Biochemist: The target is ribosome modulation factor from Paenarthrobacter, with this sequence: MSPTLSNAEILRCQQEGYNAYLEGKQPRACPYKLGTPEGEAMGDAWFRGYAASKTDRAKANKASEQTGSQ

The starting antibody Fv is: VH: EVQLVESGGGLVQPGGSLRLSCAASGFTISLYYIHWVRQAPGKGLEWLGEIFARYGTIDYADSVKGRFTISADTSKNTAYLQMNSLRAEDTAVYYCARSESSADEQGFNYWGQGTLVTVSS VL: DIQMTQSPSSLSASVGDRVTITCRASQDVYSYLAWYQQKPGKAPKLLIYSASNLHSGVPSRFSGSGSGTDFTLTISSLQPEDFATYYCQQYGSSTITFGQGTKVEIK

Co-folded model of the target and the binder:
Amino acid sequence: MSPTLSNAEILRCQQEGYNAYLEGKQPRACPYKLGTPEGEAMGDAWFRGYAASKTDRAKANKASEQTGSQ
Amino acid sequence: EVQLVESGGGLVQPGGSLRLSCAASGFTISLYYIHWVRQAPGKGLEWLGEIFARYGTIDYADSVKGRFTISADTSKNTAYLQMNSLRAEDTAVYYCARSESSADEQGFNYWGQGTLVTVSS
Amino acid sequence: DIQMTQSPSSLSASVGDRVTITCRASQDVYSYLAWYQQKPGKAPKLLIYSASNLHSGVPSRFSGSGSGTDFTLTISSLQPEDFATYYCQQYGSSTITFGQGTKVEIK
Repeated sequence: MSPTLSNAEILRCQQEGYNAYLEGKQPRACPYKLGTPEGEAMGDAWFRGYAASKTDRAKANKASEQTGSQ
Repeated sequence: EVQLVESGGGLVQPGGSLRLSCAASGFTISLYYIHWVRQAPGKGLEWLGEIFARYGTIDYADSVKGRFTISADTSKNTAYLQMNSLRAEDTAVYYCARSESSADEQGFNYWGQGTLVTVSS
Repeated sequence: DIQMTQSPSSLSASVGDRVTITCRASQDVYSYLAWYQQKPGKAPKLLIYSASNLHSGVPSRFSGSGSGTDFTLTISSLQPEDFATYYCQQYGSSTITFGQGTKVEIK
């Protein structure tokens, strides 16, 4: 049976990525090395969090910019 | 062995376009950052931009935004630098280089030998 | 962009000398700093990454130190093959920038 990251570990990596965007960090700040199943799972989770944070901020910015025409 | 080979350099007129290739062997290009760096004759190194194909991230130096485009074709294990609206100051040796995905190991550990671009009328 | 300023721009040294090159960043780059060696007509070679980590195959006479904005490359006992130009590079922000270079010449 191949090693599997726990749900808590995946969520931790995802939260790290989410917070990295809020802190103004670039994608290059990802701490995870690809090339192993564990590293790819952690890297993928981190980038999912990063992308979600970016989307959330874009939605918040768009909402604050809109006037009554929307 | 890990190898990067640039190609596509040559002489081009101001305002012209040129596409450089960075052919990678010994590793899968999408698992690493691929960078473009140039060096004008007798001058220092200037980073132009990077691509990380697995996650679709691309960034550019301010000096070349809007004129240069970085892309990759993972099926050919090759990265590209499309250069448009070329100017005399773009004359340089152009390198591609690889760095690790991890922030803690992101030195450019492999470089190609470079390809010369000369922009002259 | 984060400006990287190297000192000195050039230096002359003899085989066996201890050589120190400094690099100053205009903003905090934490430990995201690398050093490269370049000889004429050749691509740069990575010496140090993450401010102080020696790249595989690099002789132990090379060392790096510093964090934040002030960084140092040291060659403890200069060898004939060490006459080259050295560049620092930050990768701690959205853009990557190099120092202007330090040429190390034979005295």

Every structure and outcome we discuss is a computed prediction, not a laboratory measurement.

The first step is H:T57I, with H: and L: marking the binder's sequentially numbered heavy and light chains, and target residues unprefixed. H:Thr57, in CDR-H2, rests against Pro27. Would you estimate that isoleucine improves, impairs or maintains binding?

Structural biologist: It likely impairs it severely. No reliable bound arrangement emerges, so contacts cannot tell us why. The added bulk or the missing hydroxyl may be responsible.

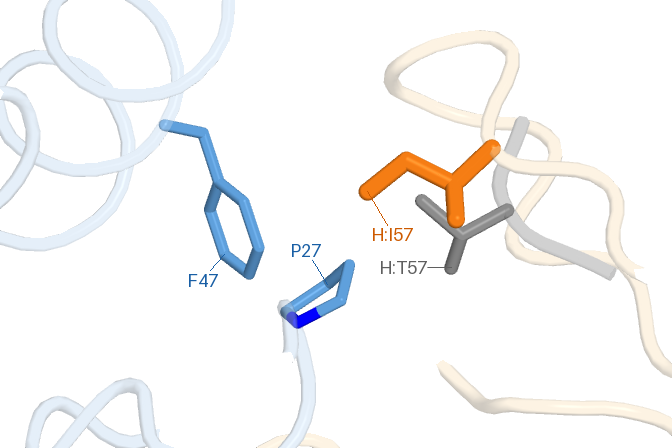
H:T57I near Pro27 and Phe47, with the old side chain gray, the new one orange and target residues blue. Dashes in these pictures mark polar contacts in a single prediction; the description keeps to bonds found in a majority of the models.

Biochemist: In the same loop, H:Tyr55 lies against Leu34, Asp44 and Phe47, and hydrogen bonds to both the side chain and backbone of Asp44. Does H:Y55I represent an improvement?

Structural biologist: No, a large predicted regression, with the binder's placement left uncertain. Isoleucine has neither the broad ring nor the hydroxyl, so it probably sacrifices packing and hydrogen bonding together.

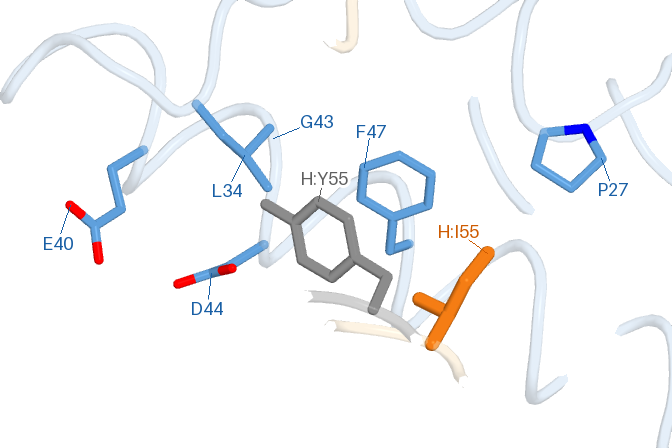
H:Y55I with target residues including Leu34, Asp44 and Phe47.

Biochemist: H:Ser102, in CDR-H3, touches Lys33 and hydrogen bonds to the Pro31 backbone. Is H:S102P worse at binding than the running best?

Structural biologist: Yes, it is predicted to be far worse. The complex is too uncertain to interpret, but proline restricts the backbone and removes its amide hydrogen, which could distort this loop.

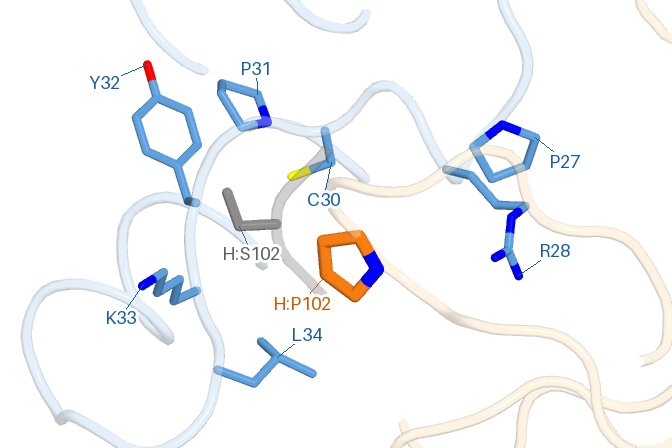
H:S102P beside the target stretch from Cys30 to Leu34.

Biochemist: Back to H:Tyr55 and its hold on Asp44, Leu34 and Phe47. What is your estimate for H:Y55R?

Structural biologist: It likely impairs binding greatly, and no trustworthy complex forms. Arginine might seem a natural partner for Asp44, but its failure alongside isoleucine suggests that this site needs an aromatic ring with a polar tip.

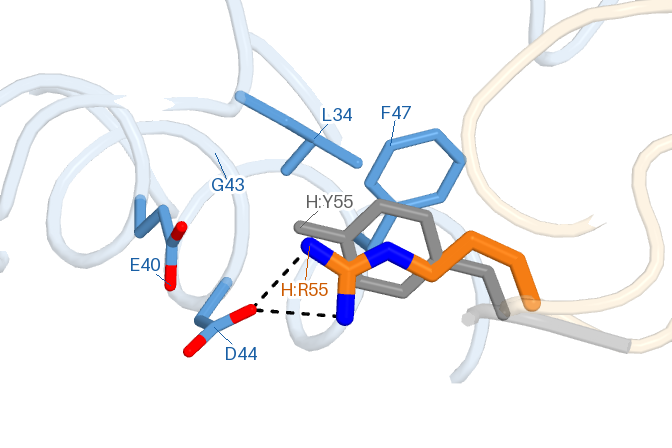
H:Y55R among target Leu34, Glu40, Gly43, Asp44 and Phe47.

Biochemist: L:Tyr91, in CDR-L3, only grazes Arg28. Is L:Y91D an improvement?

Structural biologist: No, the prediction is a regression. The aspartate forms a salt bridge with Arg28, but H:Gln106 loses its packing against that arginine. The new charge pair may not repay that loss and the cost of stripping water from a carboxylate.

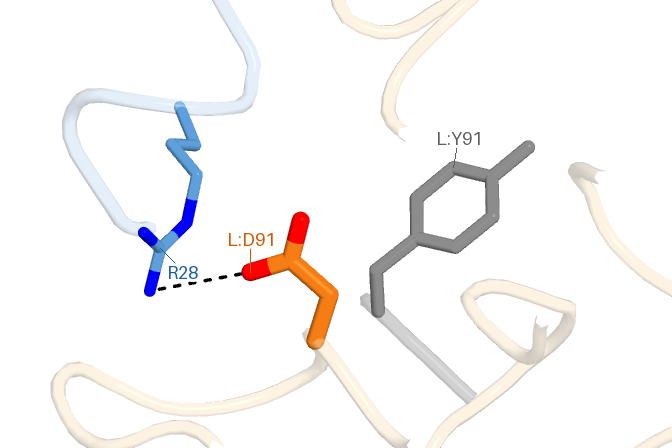
L:Y91D next to target Arg28.

Biochemist: H:Ser101, in CDR-H3, hydrogen bonds to the backbone of Tyr32 and Leu34 while nestling against Leu34. Does H:S101V bind worse than the running best?

Structural biologist: Yes, much worse in the prediction, with no dependable geometry to inspect. I infer that a small hydroxyl-bearing residue fits closely against the target backbone here, and valine is both wider and nonpolar.

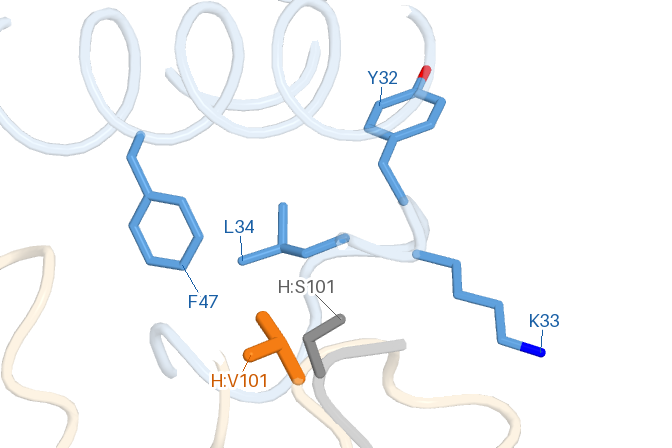
H:S101V with target Tyr32, Lys33, Leu34 and Phe47.

Biochemist: H:Tyr33, in CDR-H1, leans on Arg28. Would H:Y33R improve, impair or maintain binding?

Structural biologist: It likely impairs it. The new arginine still contacts Arg28, but that brings positive charges together where an aromatic ring probably made a better neighbor. The hydrogen bond from H:Ser102 to Pro31 also disappears.

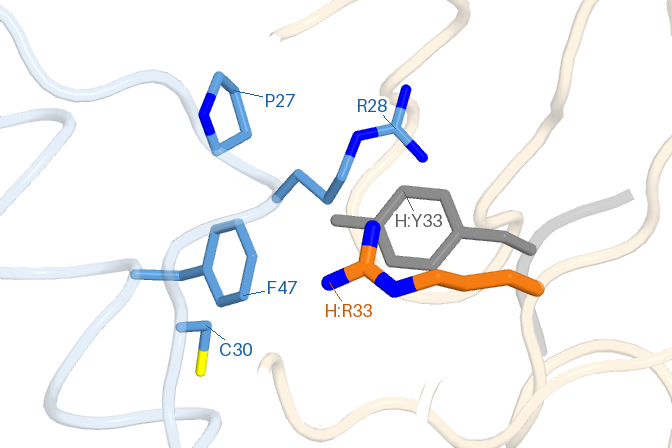
H:Y33R near target Pro27, Arg28, Cys30 and Phe47.

Biochemist: H:Phe52, in CDR-H2, sits against Leu34. Does H:F52Y improve on that?

Structural biologist: No, it is a computed regression. Tyrosine keeps Leu34 and also reaches Phe47, yet H:Ser101 loses its hydrogen bond to the Tyr32 backbone. Making room for the extra hydroxyl may disturb the neighboring loop. The starting design remains the running best.

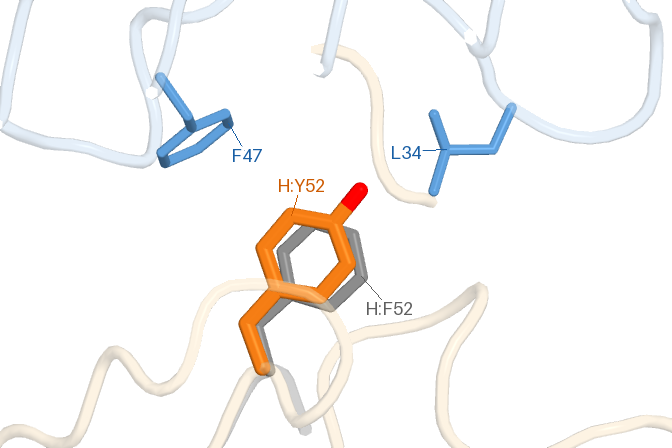
H:F52Y with target Leu34 and Phe47.

Biochemist: Consider H:Ser102 again, with its bond to Pro31 and contact with Lys33. Is H:S102A worse than the running best?

Structural biologist: No, it is predicted to be better, and the edit is carried forward. Alanine gives up the hydrogen bond but stays against Lys33, while H:Tyr55 gains a contact with Gly43. That bond seems dispensable, and a small residue without proline's constraints may let the interface settle more snugly.

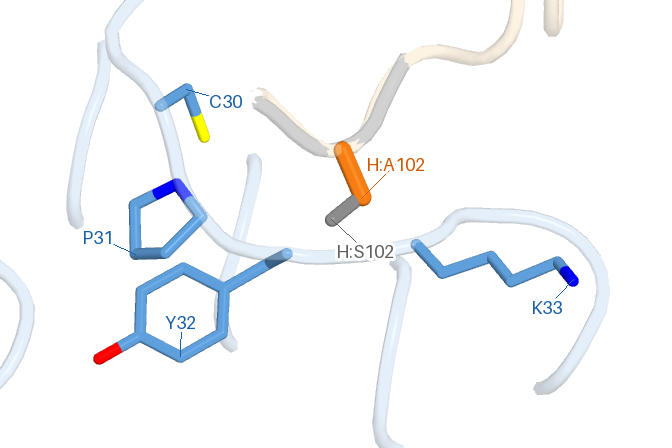
H:S102A beside target Cys30, Pro31, Tyr32 and Lys33.

Biochemist: With H:Ala102 in place, H:Thr57 still touches Pro27. How do you estimate H:T57I affects binding on this background?

Structural biologist: It likely impairs it. This time there is a complex to read: isoleucine contacts Pro27 and Phe47, but packing is lost between H:Arg54 and Glu40, and between H:Tyr55 and Gly43. The larger side chain may nudge CDR-H2 away from that target helix.

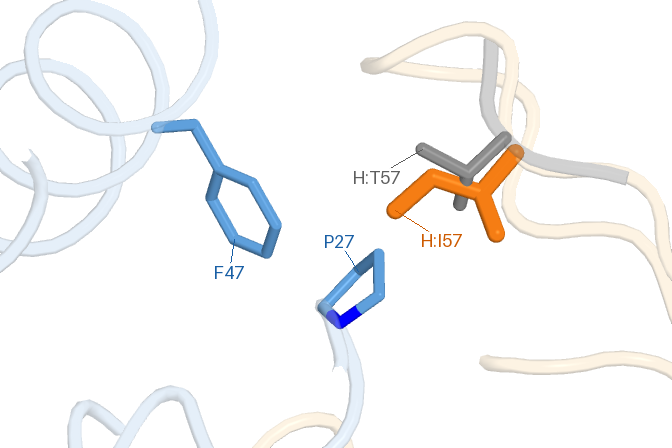
H:T57I shown with target Pro27 and Phe47.

Biochemist: H:Y33F removes just the hydroxyl from the ring that lies against Arg28. Is that an improvement?

Structural biologist: No, binding is expected to regress. Phenylalanine still meets Arg28, so the contacts do not explain the loss. Taken with the arginine result, it suggests that both ring and hydroxyl matter.

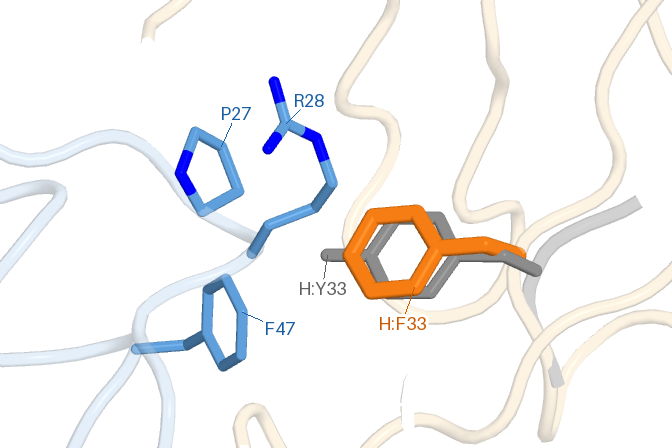
H:Y33F near target Pro27, Arg28 and Phe47.

Biochemist: In the running best, L:Tyr91 now hydrogen bonds to Arg28 through its own backbone. Is L:Y91M worse?

Structural biologist: No, predicted binding is about equivalent, so tyrosine stays. Methionine makes the same backbone bond, which plausibly depends little on which uncharged side chain is attached.

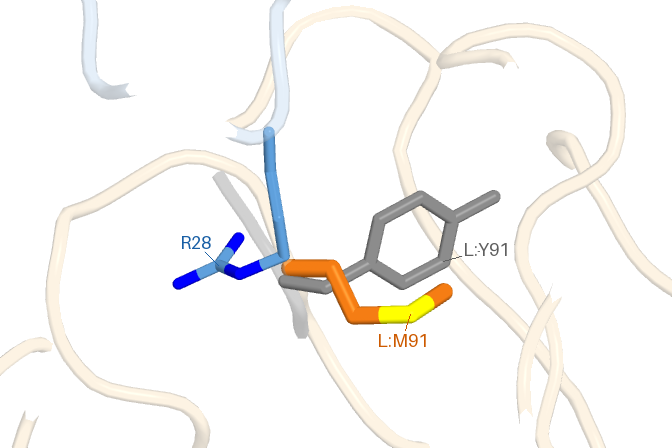
L:Y91M beside target Arg28.

Biochemist: H:F52I replaces the ring touching Leu34 with a smaller, branched side chain. Does it improve, impair or maintain binding?

Structural biologist: It likely improves it, and joins H:S102A in the running best. Isoleucine only brushes Leu34, so added contact is not the explanation. Since the larger tyrosine does worse, my inference is that less bulk here lets neighboring residues fit more comfortably.

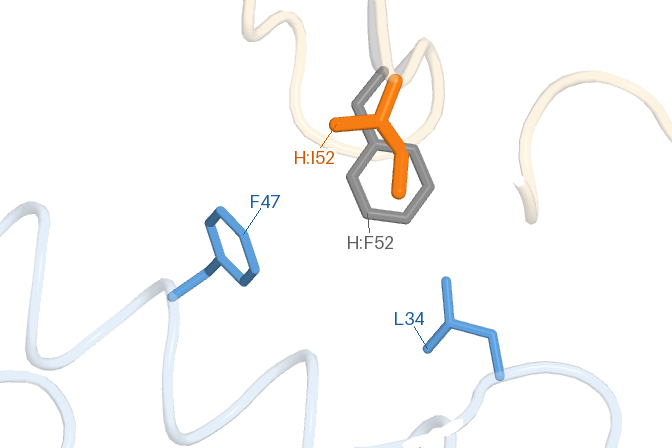
H:F52I with target Leu34 and Phe47.

Biochemist: On that background, L:Tyr91 is back to a glancing contact with Arg28. Does L:Y91M represent an improvement here?

Structural biologist: No, modelled binding is neither clearly better nor worse, and the edit is not kept. The backbone hydrogen bond to Arg28 returns, but apparently adds little.

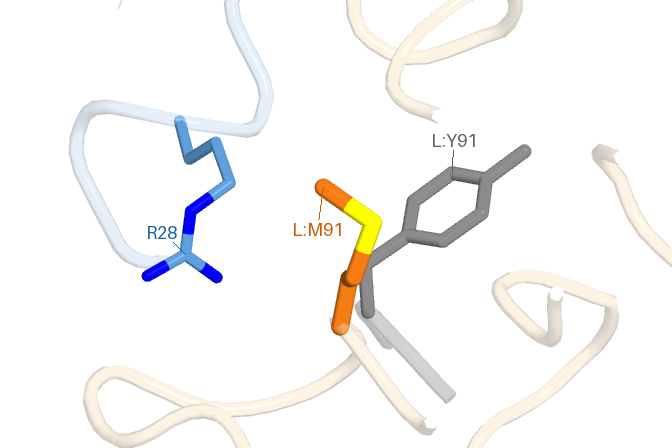
L:Y91M shown with target Arg28.

Biochemist: H:S101Y puts a ring where serine touches Leu34 and bonds to the backbone of Tyr32 and Leu34. Is it worse than the running best?

Structural biologist: Yes, it is computed to be far worse. Tyrosine presses against Cys30 and Leu34, but serine's hydrogen bonds vanish, and H:Tyr55 loses Gly43. The hydroxyl probably sits too far out to substitute. As with valine, the site seems to need something both small and polar.

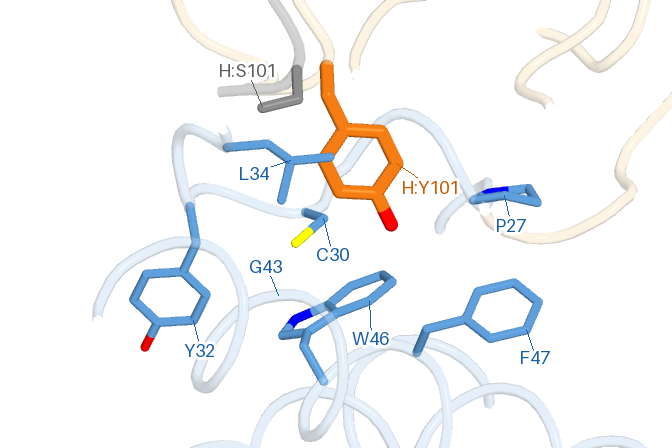
H:S101Y among target residues including Cys30, Tyr32, Leu34 and Gly43.

Biochemist: H:Leu31, in CDR-H1, also contacts Leu34. What is your estimate for H:L31D?

Structural biologist: It likely impairs binding badly. Aspartate still touches Leu34, and H:Arg54 gains contact with that leucine too, but the new carboxylate lies close to Glu40. Charge repulsion and the loss of a hydrophobic partner for Leu34 are the probable costs.

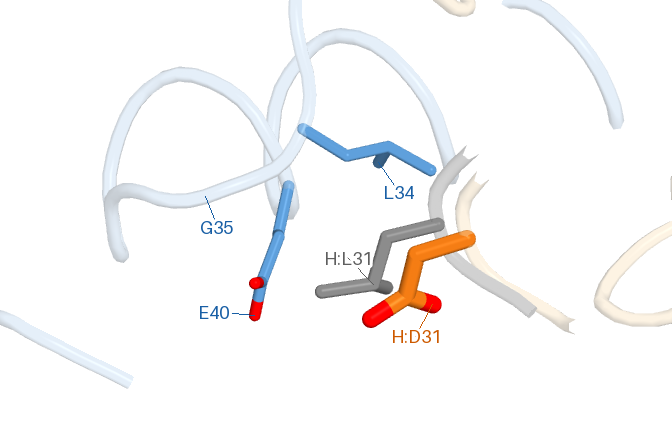
H:L31D near target Leu34, Gly35 and Glu40.

Biochemist: H:Glu50, in CDR-H2, forms a salt bridge with Arg28. Does H:E50W represent an improvement?

Structural biologist: Yes, a predicted improvement, and it is kept. Tryptophan trades the salt bridge for packing against Pro27 and Arg28. H:Gln106 gains a hydrogen bond to the Arg28 side chain, while the L:Ser94 backbone loses its bond to that residue. A broad ring covering proline and arginine may be worth more than a charge pair that competes with water.

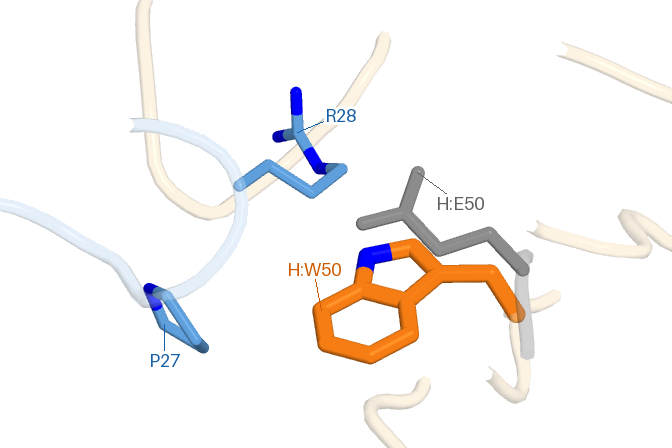
H:E50W with target Pro27 and Arg28.

Biochemist: Which design is best overall?

Structural biologist: The one carrying H:E50W, H:F52I and H:S102A. It is predicted to bind far better than the start, with a confidently modelled interface. Its sequence is: VH: EVQLVESGGGLVQPGGSLRLSCAASGFTISLYYIHWVRQAPGKGLEWLGWIIARYGTIDYADSVKGRFTISADTSKNTAYLQMNSLRAEDTAVYYCARSESAADEQGFNYWGQGTLVTVSS VL: DIQMTQSPSSLSASVGDRVTITCRASQDVYSYLAWYQQKPGKAPKLLIYSASNLHSGVPSRFSGSGSGTDFTLTISSLQPEDFATYYCQQYGSSTITFGQGTKVEIK

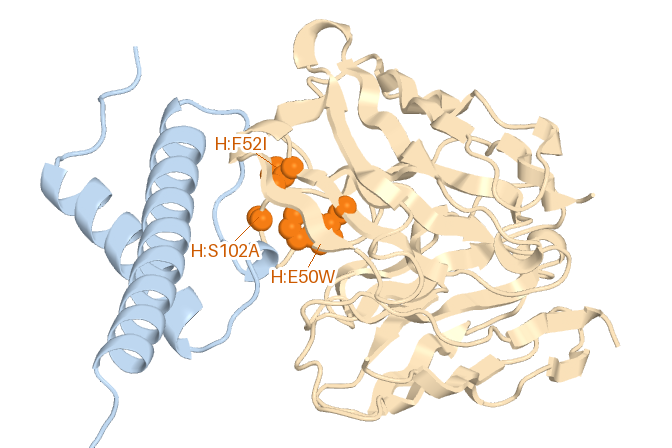
The whole final complex, with the target pale blue, the binder pale orange and the side chains changed by H:E50W, H:F52I and H:S102A as orange spheres.

Biochemist: So what does this target want from a binder?

Structural biologist: Around Pro27 and Arg28, the predictions favor aromatic packing and neutral hydrogen bonding partners. H:Trp50, H:Tyr33 and L:Ile96 flank the arginine, while H:Gln106 and the CDR-L3 backbone bond to it. In the final complex H:Tyr33 also bonds to the Pro27 backbone, which may explain its advantage over phenylalanine.

Along the loop from Cys30 to Leu34, they favor small CDR-H3 residues: H:Ser101 and H:Ala103 bond to the target backbone, and H:Ala102 rests on Lys33. H:Glu105 pairs with that lysine, and H:Leu31 gives Leu34 a hydrophobic neighbor.

On the helix from Glu40 to Phe47, H:Arg54 supplies salt bridges to Glu40 and Asp44, and H:Tyr55 supplies both ring and hydroxyl. Nearby, the predictions prefer the modest bulk of H:Ile52 and H:Thr57.

They disfavor like charges beside Arg28 or Glu40, proline in place of H:Ala102, and larger replacements for H:Ser101. L:Tyr91 tolerates methionine but not aspartate: a new salt bridge or extra contact can still lower predicted binding when neighboring interactions are lost.